Scientist: The target is a plasmid stabilisation system protein from Alphaproteobacteria, possibly one domain of it: MIISGPAARDLDEILDYIAADNPAAAERVYKAIETAVQKLPQYPGLGRNGRHPETRELSVPGLPYLVVYHTSPDAVTILAVFHGARDLARALRERGQPG
The starting template is an antibody Fv, heavy chain H: and light chain L:, each numbered sequentially: VH: QVQLQQSDAELVKPGASVKISCKASGYTSTYYIMHWVKQKPEQGLEWIGYIDNSFGVTKYNEKFKGKATLTADKSSSTAYMQLNSLTSEDSAVYFCKMAPPFYWGQGTTLTVSS VL: DIVMTQSQKFMSTSLGNRVSVTCKASQNVGKYLAWFQQKPGQSPKTLIYSASRRLSGVPDRFTGSGSGTDFTLTINNVQSEDLAEYFCQQARSEPSTFGGGTKLEIK
Where does the template sit?

Colleague: On two target helices, Asp16 to Asp21 and Pro23 to Ala32, plus the loops around Asn22 and Gly62 to Pro64. H:Tyr31 covers a greasy patch of Ile18, Ala25, Val29, Leu63 and Pro64. H:Tyr50 hydrogen-bonds Asn22 and Arg28, H:Lys97 pairs with Asp21, and L:Tyr32 and L:Tyr49 cover the target's Tyr17, Ala19, Ala20 and Pro23. Structures and binding effects alike come from a model's computed judgement, not from measurement, so real binding remains unknown.

Scientist: True or false: H:serine 54 to threonine (CDR-H2) with H:alanine 99 to leucine (CDR-H3) would boost the binder's affinity for the target.

Colleague: False; predicted affinity goes down, and the template stays. H:Thr54 keeps the hydrogen bond to the backbone of target Gly62, and H:Leu99 adds Tyr17 and Ile18 to the old Asp21 contact. However, H:Tyr31 loses Ile18 and Ala25. Perhaps the bulkier side chains disturb their neighbours, but the contacts don't settle it.

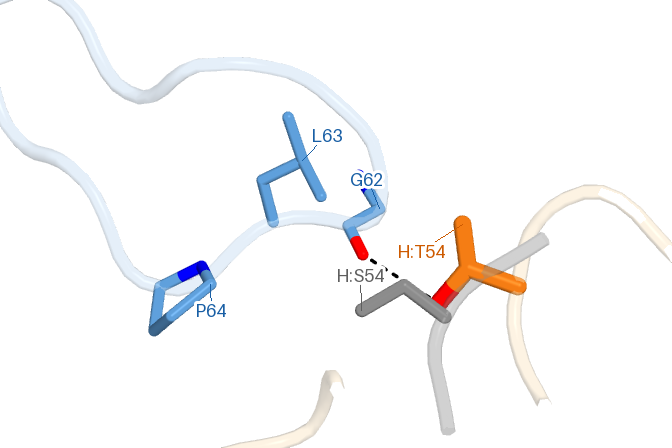
H:serine 54 to threonine beside the target's Gly62, Leu63 and Pro64, with the old side chain gray, the new one orange and target residues blue. In every panel, a dashed line is a polar contact in that particular model; a bond that most other predictions lack is treated as absent in the text.

Scientist: Might the variant with H:tyrosine 31 to tryptophan (CDR-H1) and H:valine 57 to proline (CDR-H2) be expected to bind more poorly?

Colleague: No; predicted binding is about the same, so the template stays. H:Trp31 keeps Tyr31's greasy contacts except Ala25, and H:Pro57 still rests on Arg28, as valine did. H:Asp52 gains a salt bridge with Arg28 while H:Tyr50 loses its hydrogen bond there, so gains and losses may roughly cancel.

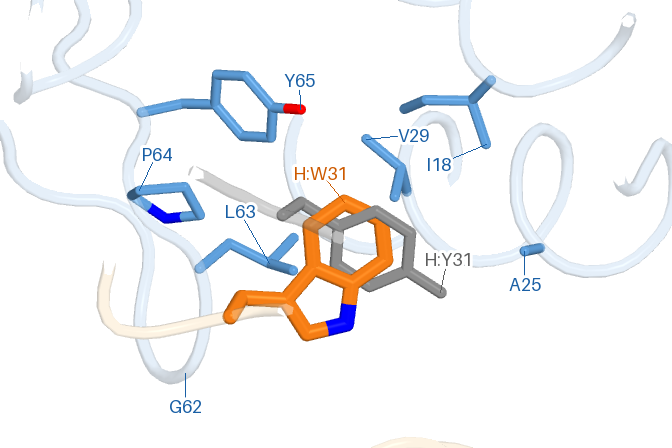
H:tyrosine 31 to tryptophan near the target's Ile18, Val29, Leu63 and Pro64.

Scientist: True or false: a variant with H:tyrosine 50 to glutamine (CDR-H2), plus H:lysine 97 to tyrosine and H:proline 101 to phenylalanine (both CDR-H3), would outperform the template.

Colleague: False; it is predicted to underperform by a wide margin, and the template stays. Tyr50 had bonded Asn22 and Arg28, Lys97 had paired with Asp21, and Pro101 only grazed Tyr17. The model can't place the variant reliably, so new contacts are unknown. Losing lysine's positive charge opposite Asp21 is a plausible contributor, though the three mutations can't be separated.

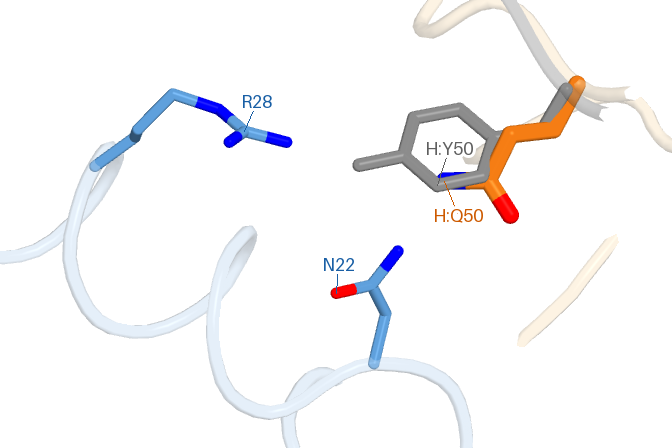
H:tyrosine 50 to glutamine near the target's Asn22 and Arg28.

Scientist: Would H:tyrosine 31 to glycine with L:tyrosine 49 to tryptophan, a framework position, boost affinity?

Colleague: No, predicted affinity drops sharply, and the template stays. Glycine has no side chain to cover the greasy patch that Tyr31 filled, which probably hurts. L:Tyr49 had lain against Tyr17 and Ala20; what tryptophan does there is unclear, because the model offers no dependable arrangement.

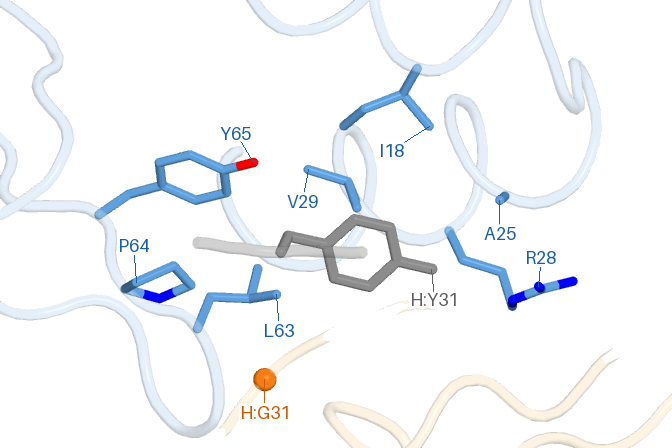
H:tyrosine 31 to glycine, laid onto the earlier design's pose, near the target's Ile18, Val29, Leu63 and Pro64.

Scientist: Might H:tyrosine 31 to leucine together with H:tyrosine 50 to leucine be expected to weaken binding?

Colleague: Yes, much poorer binding is predicted, so the template stays. Both aromatic rings go, and leucine at 50 cannot make the hydrogen bonds tyrosine made with Asn22 and Arg28. That loss of polarity may matter, but again no trustworthy placement shows the new contacts.

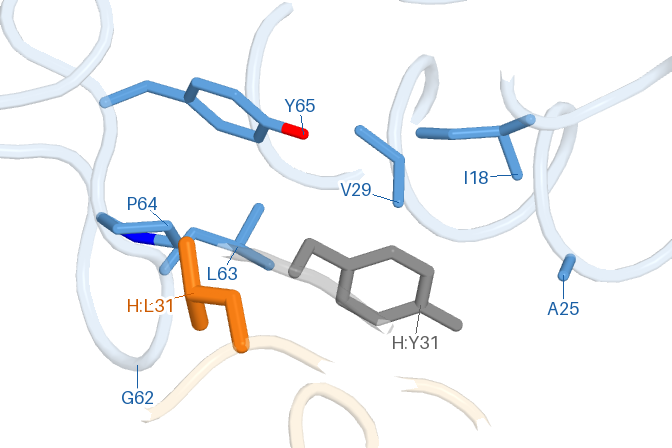
H:tyrosine 31 to leucine, laid onto the earlier design's pose, near the target's Ile18, Val29, Leu63 and Pro64.

Scientist: True or false: H:valine 57 to tryptophan (CDR-H2) with L:tyrosine 32 to isoleucine (CDR-L1) would outperform the template.

Colleague: False; it is predicted to underperform, and the template stays. H:Trp57 gains Ala24 and Ala25 while keeping Arg28, yet H:Tyr50 loses its bond to Arg28. L:Ile32 keeps only Pro23, where tyrosine also covered Ala19 and Ala20. The smaller, non-aromatic side chain may leave that surface exposed.

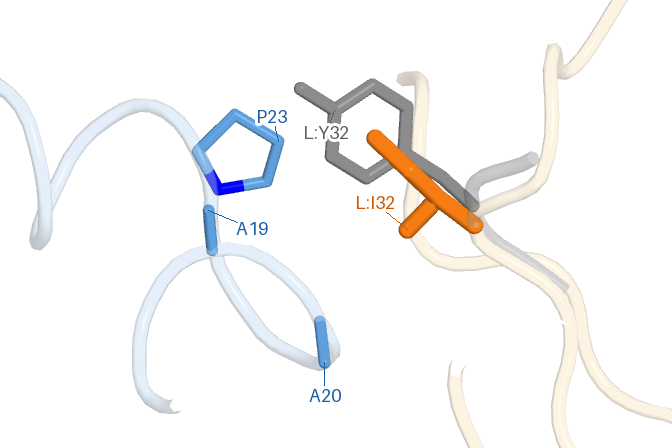
L:tyrosine 32 to isoleucine near the target's Ala19, Ala20 and Pro23.

Scientist: Next, H:tyrosine 50 to arginine and H:serine 54 to glycine, both in CDR-H2. A boost?

Colleague: No; predicted affinity goes down, and the template stays. H:Arg50 sits near target Arg28, and like charges repel, a likely problem. Glycine 54 has no side chain to renew serine's hydrogen bond to Gly62's backbone. H:Lys97 also loses its salt bridge with Asp21, while L:Glu94 gains a hydrogen bond to Asn22.

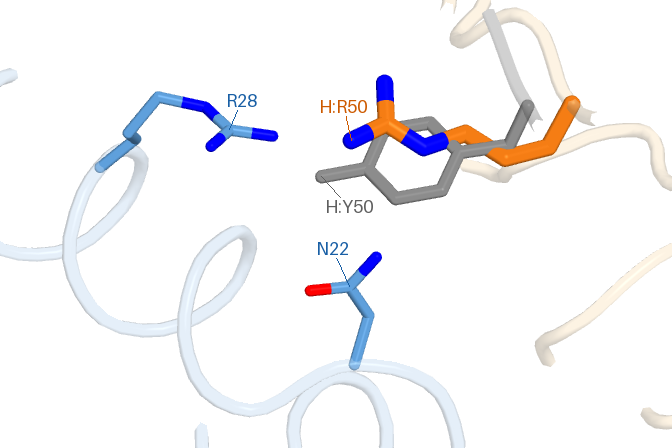
H:tyrosine 50 to arginine near the target's Asn22 and Arg28.

Scientist: Three CDR-H1 mutations now: H:serine 29 to phenylalanine, H:isoleucine 33 to leucine and H:histidine 35 to asparagine. Might this variant bind more poorly?

Colleague: Yes, far more poorly by prediction, so the template stays. Before, Ser29 skimmed Pro64, Ile33 met Ala25, and His35 hydrogen-bonded Asp21. Asparagine is smaller than histidine and may reach Asp21 less well, but the model gives no reliable pose, so the cause stays open.

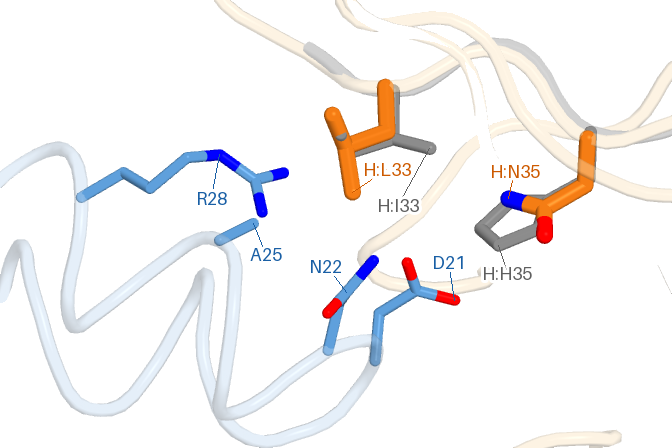
H:isoleucine 33 to leucine and H:histidine 35 to asparagine, laid onto the earlier design's pose, near the target's Asp21 and Ala25.

Scientist: True or false: H:alanine 99 to glycine (CDR-H3) with L:serine 96 to asparagine (CDR-L3) would outperform the template.

Colleague: True, it is predicted to outperform it, and both mutations carry forward in a new template. H:Gly99 touches Asp21 more lightly than alanine did, and L:96 makes no steady contact either way. Elsewhere, H:Asp52 gains a salt bridge with Arg28 and H:Pro100 reaches Asp21. Glycine's small size may let the loop settle closer, though the pair was not separated.

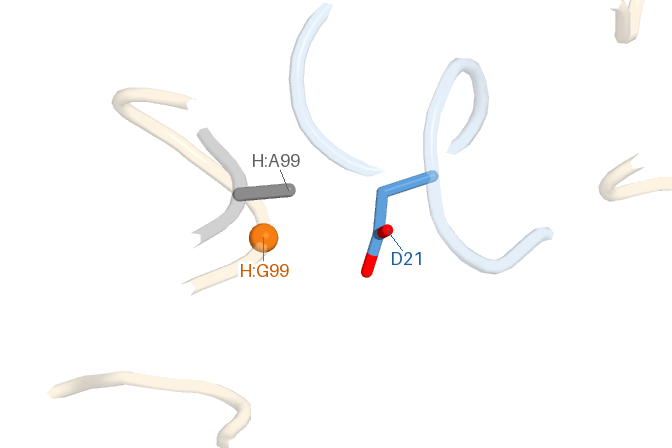
H:alanine 99 to glycine near the target's Asp21.

Scientist: On this template, would H:tyrosine 31 to leucine with H:tyrosine 50 to leucine boost affinity?

Colleague: No, predicted affinity goes down, so the template stays. Tyr31 now covers Val29, Leu63 and Pro64; leucine there holds nothing steadily. Leucine 50 merely brushes Asn22, without tyrosine's hydrogen bonds. H:Ser54 loses its bond to Gly62 too. Leucine seems too small and nonpolar to replace both tyrosines.

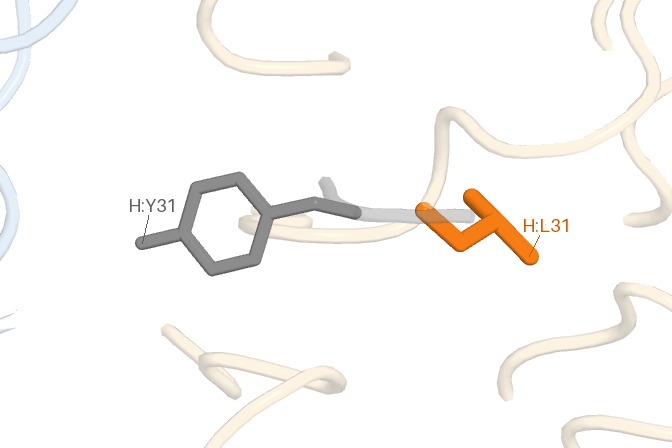
H:tyrosine 31 to leucine, with the old binder laid onto the new pose and no target residue close enough to be drawn.

Scientist: Might H:tyrosine 31 to valine, H:serine 54 to asparagine and H:glycine 99 to glutamate together be expected to bind more poorly?

Colleague: Yes, much more poorly by prediction, and the template stays. Tyr31 had covered the greasy patch, Ser54 had bonded Gly62's backbone, and Gly99 lay near Asp21. A negative glutamate beside that negative aspartate is a likely liability, but the new contacts are unresolved and the mutations came together.

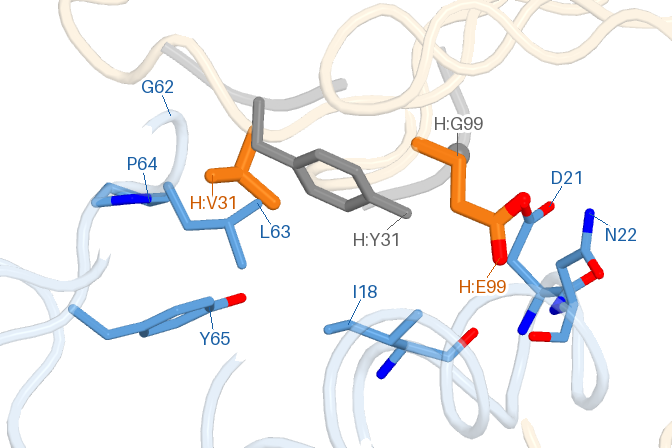
H:tyrosine 31 to valine and H:glycine 99 to glutamate, laid onto the earlier design's pose, near the target's Asp21, Leu63 and Pro64.

Scientist: True or false: H:proline 100 to serine (CDR-H3) with L:tyrosine 49 to arginine would outperform the template.

Colleague: False; it is predicted to fall far short, so the template stays. H:Ser100 gains a hydrogen bond to Tyr17's backbone but loses proline's contacts with Ile18 and Asp21. L:Arg49 keeps Ala20 and loses Tyr17. The H:Asp52 salt bridge with Arg28 disappears as well. Swapping greasy or aromatic surface for polar groups probably costs more than one new bond returns.

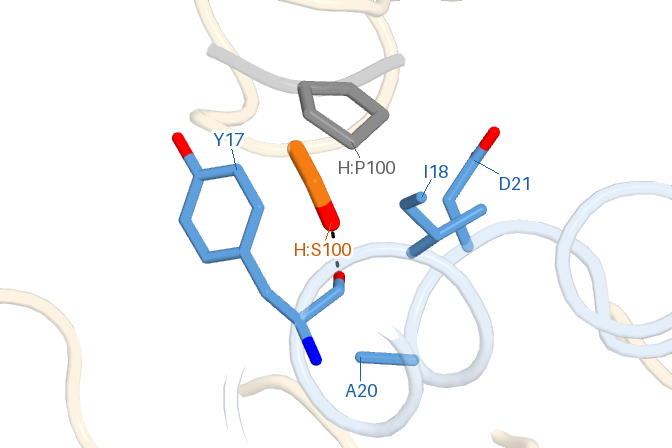
H:proline 100 to serine near the target's Tyr17, Ile18 and Asp21.

Scientist: Would H:tyrosine 31 to arginine, H:serine 54 to leucine and H:valine 57 to alanine boost affinity?

Colleague: No, predicted affinity falls steeply, and the template stays. Arginine puts a charge against the patch of Val29, Leu63 and Pro64, and leucine 54 cannot hydrogen-bond Gly62 through its side chain. Either could hurt. Val57 had rested on Arg28; alanine's effect can't be read, since the pose is unreliable.

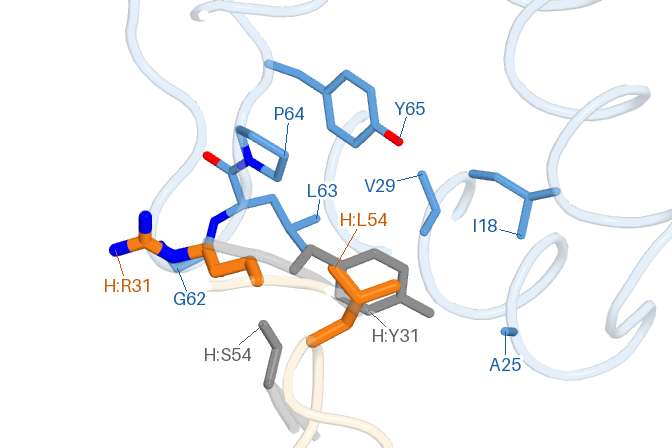
H:tyrosine 31 to arginine and H:serine 54 to leucine near the target's Val29, Gly62, Leu63 and Pro64.

Scientist: Might H:serine 29 to aspartate with H:tyrosine 50 to lysine be expected to bind more poorly?

Colleague: Yes, far poorer binding is predicted, so the template stays. H:Asp29 still only skims the target, near Pro64, His83 and Ala85. H:Lys50 just grazes Asp21 and Asn22, losing tyrosine's hydrogen bonds to Asn22 and Arg28. Lysine's lack of an aromatic ring may be part of the cost.

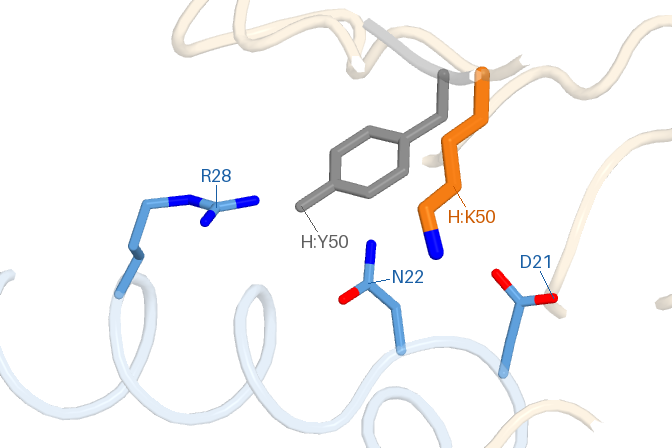
H:tyrosine 50 to lysine near the target's Asp21, Asn22 and Arg28.

Scientist: True or false: H:tyrosine 31 to tryptophan, H:asparagine 53 to serine (CDR-H2) and L:leucine 55 to glutamine (CDR-L2) would outperform the template.

Colleague: True, it is predicted to outperform it, and all three carry forward. H:Trp31 keeps Val29, Leu63 and Pro64 and adds Ile18 and Tyr65. Positions H:53 and L:55 hold no steady contact before or after. H:Tyr50 loses its bond to Asn22 but still packs there. Tryptophan's larger aromatic surface plausibly helps, though it came with two other mutations.

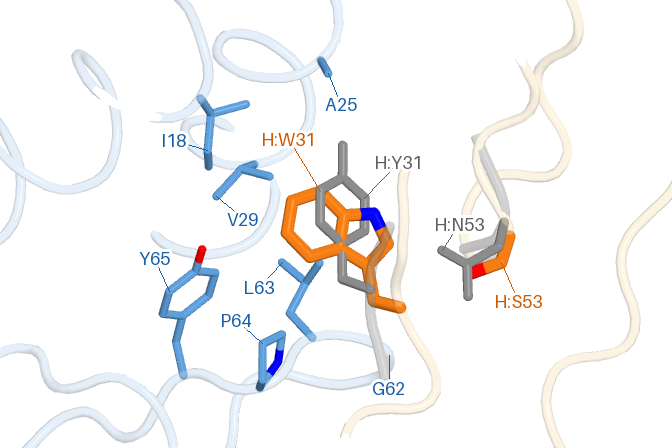
H:tyrosine 31 to tryptophan and H:asparagine 53 to serine near the target's Ile18, Val29, Leu63, Pro64 and Tyr65.

Scientist: And H:tyrosine 50 to glutamate with L:arginine 92 to aspartate (CDR-L3): a boost?

Colleague: No, predicted affinity drops sharply, and the template stays. Tyr50 had packed against Asn22 and bonded Arg28; L:Arg92 only skimmed Pro23. Glutamate's charge should suit Arg28, so simple charge matching doesn't explain the drop, and no dependable pose reveals what does.

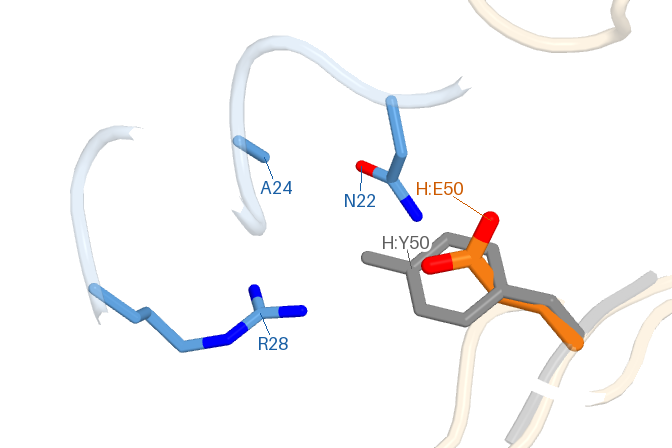
H:tyrosine 50 to glutamate, laid onto the earlier design's pose, near the target's Asn22 and Arg28.

Scientist: So which design is best overall?

Colleague: The template as it now stands, predicted to bind far better than the start. It carries H:Trp31, H:Ser53, H:Gly99, L:Gln55 and L:Asn96: VH: QVQLQQSDAELVKPGASVKISCKASGYTSTWYIMHWVKQKPEQGLEWIGYIDSSFGVTKYNEKFKGKATLTADKSSSTAYMQLNSLTSEDSAVYFCKMGPPFYWGQGTTLTVSS VL: DIVMTQSQKFMSTSLGNRVSVTCKASQNVGKYLAWFQQKPGQSPKTLIYSASRRQSGVPDRFTGSGSGTDFTLTINNVQSEDLAEYFCQQARSEPNTFGGGTKLEIK

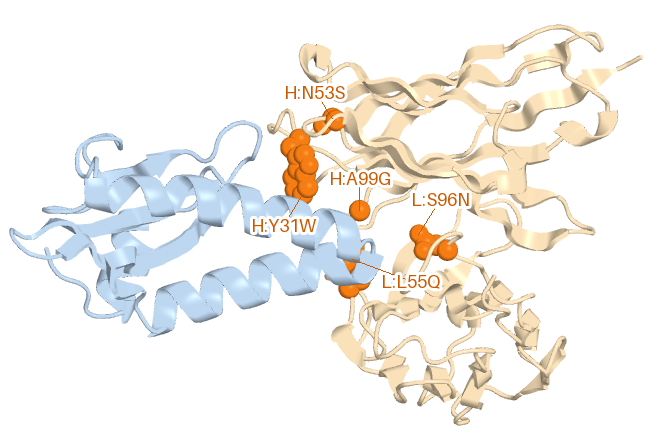
The whole final complex, target pale blue and binder pale orange, with the side chains that differ from the start as orange spheres.

Scientist: What does this target want from a binder?

Colleague: The predictions favor a large aromatic at H:31 over Ile18, Val29, Leu63 and Pro64. Tryptophan ties once and improves once, while glycine, leucine, valine and arginine all appear in weaker variants. At H:50, keep tyrosine, which packs on Asn22 and bonds Arg28; every variant replacing it falls, whether the newcomer is charged, polar or greasy.

Near Asp21, keep H:Lys97 and H:His35, and keep H:99 small: glycine appears in a gain, leucine and glutamate in losses. Serine at H:54 suits Gly62's backbone; even threonine, which keeps that bond, sits in a weaker variant. H:Asp52 usefully answers Arg28's positive charge. Proline at H:100 and tyrosines at L:32 and L:49 cover the helix around Tyr17 to Ala20, and their replacements also accompany losses.

Avoid putting positive charge near Arg28, negative charge near Asp21, or small or charged residues over the greasy patch. Since every variant combines mutations, these are leanings for each position, not proofs.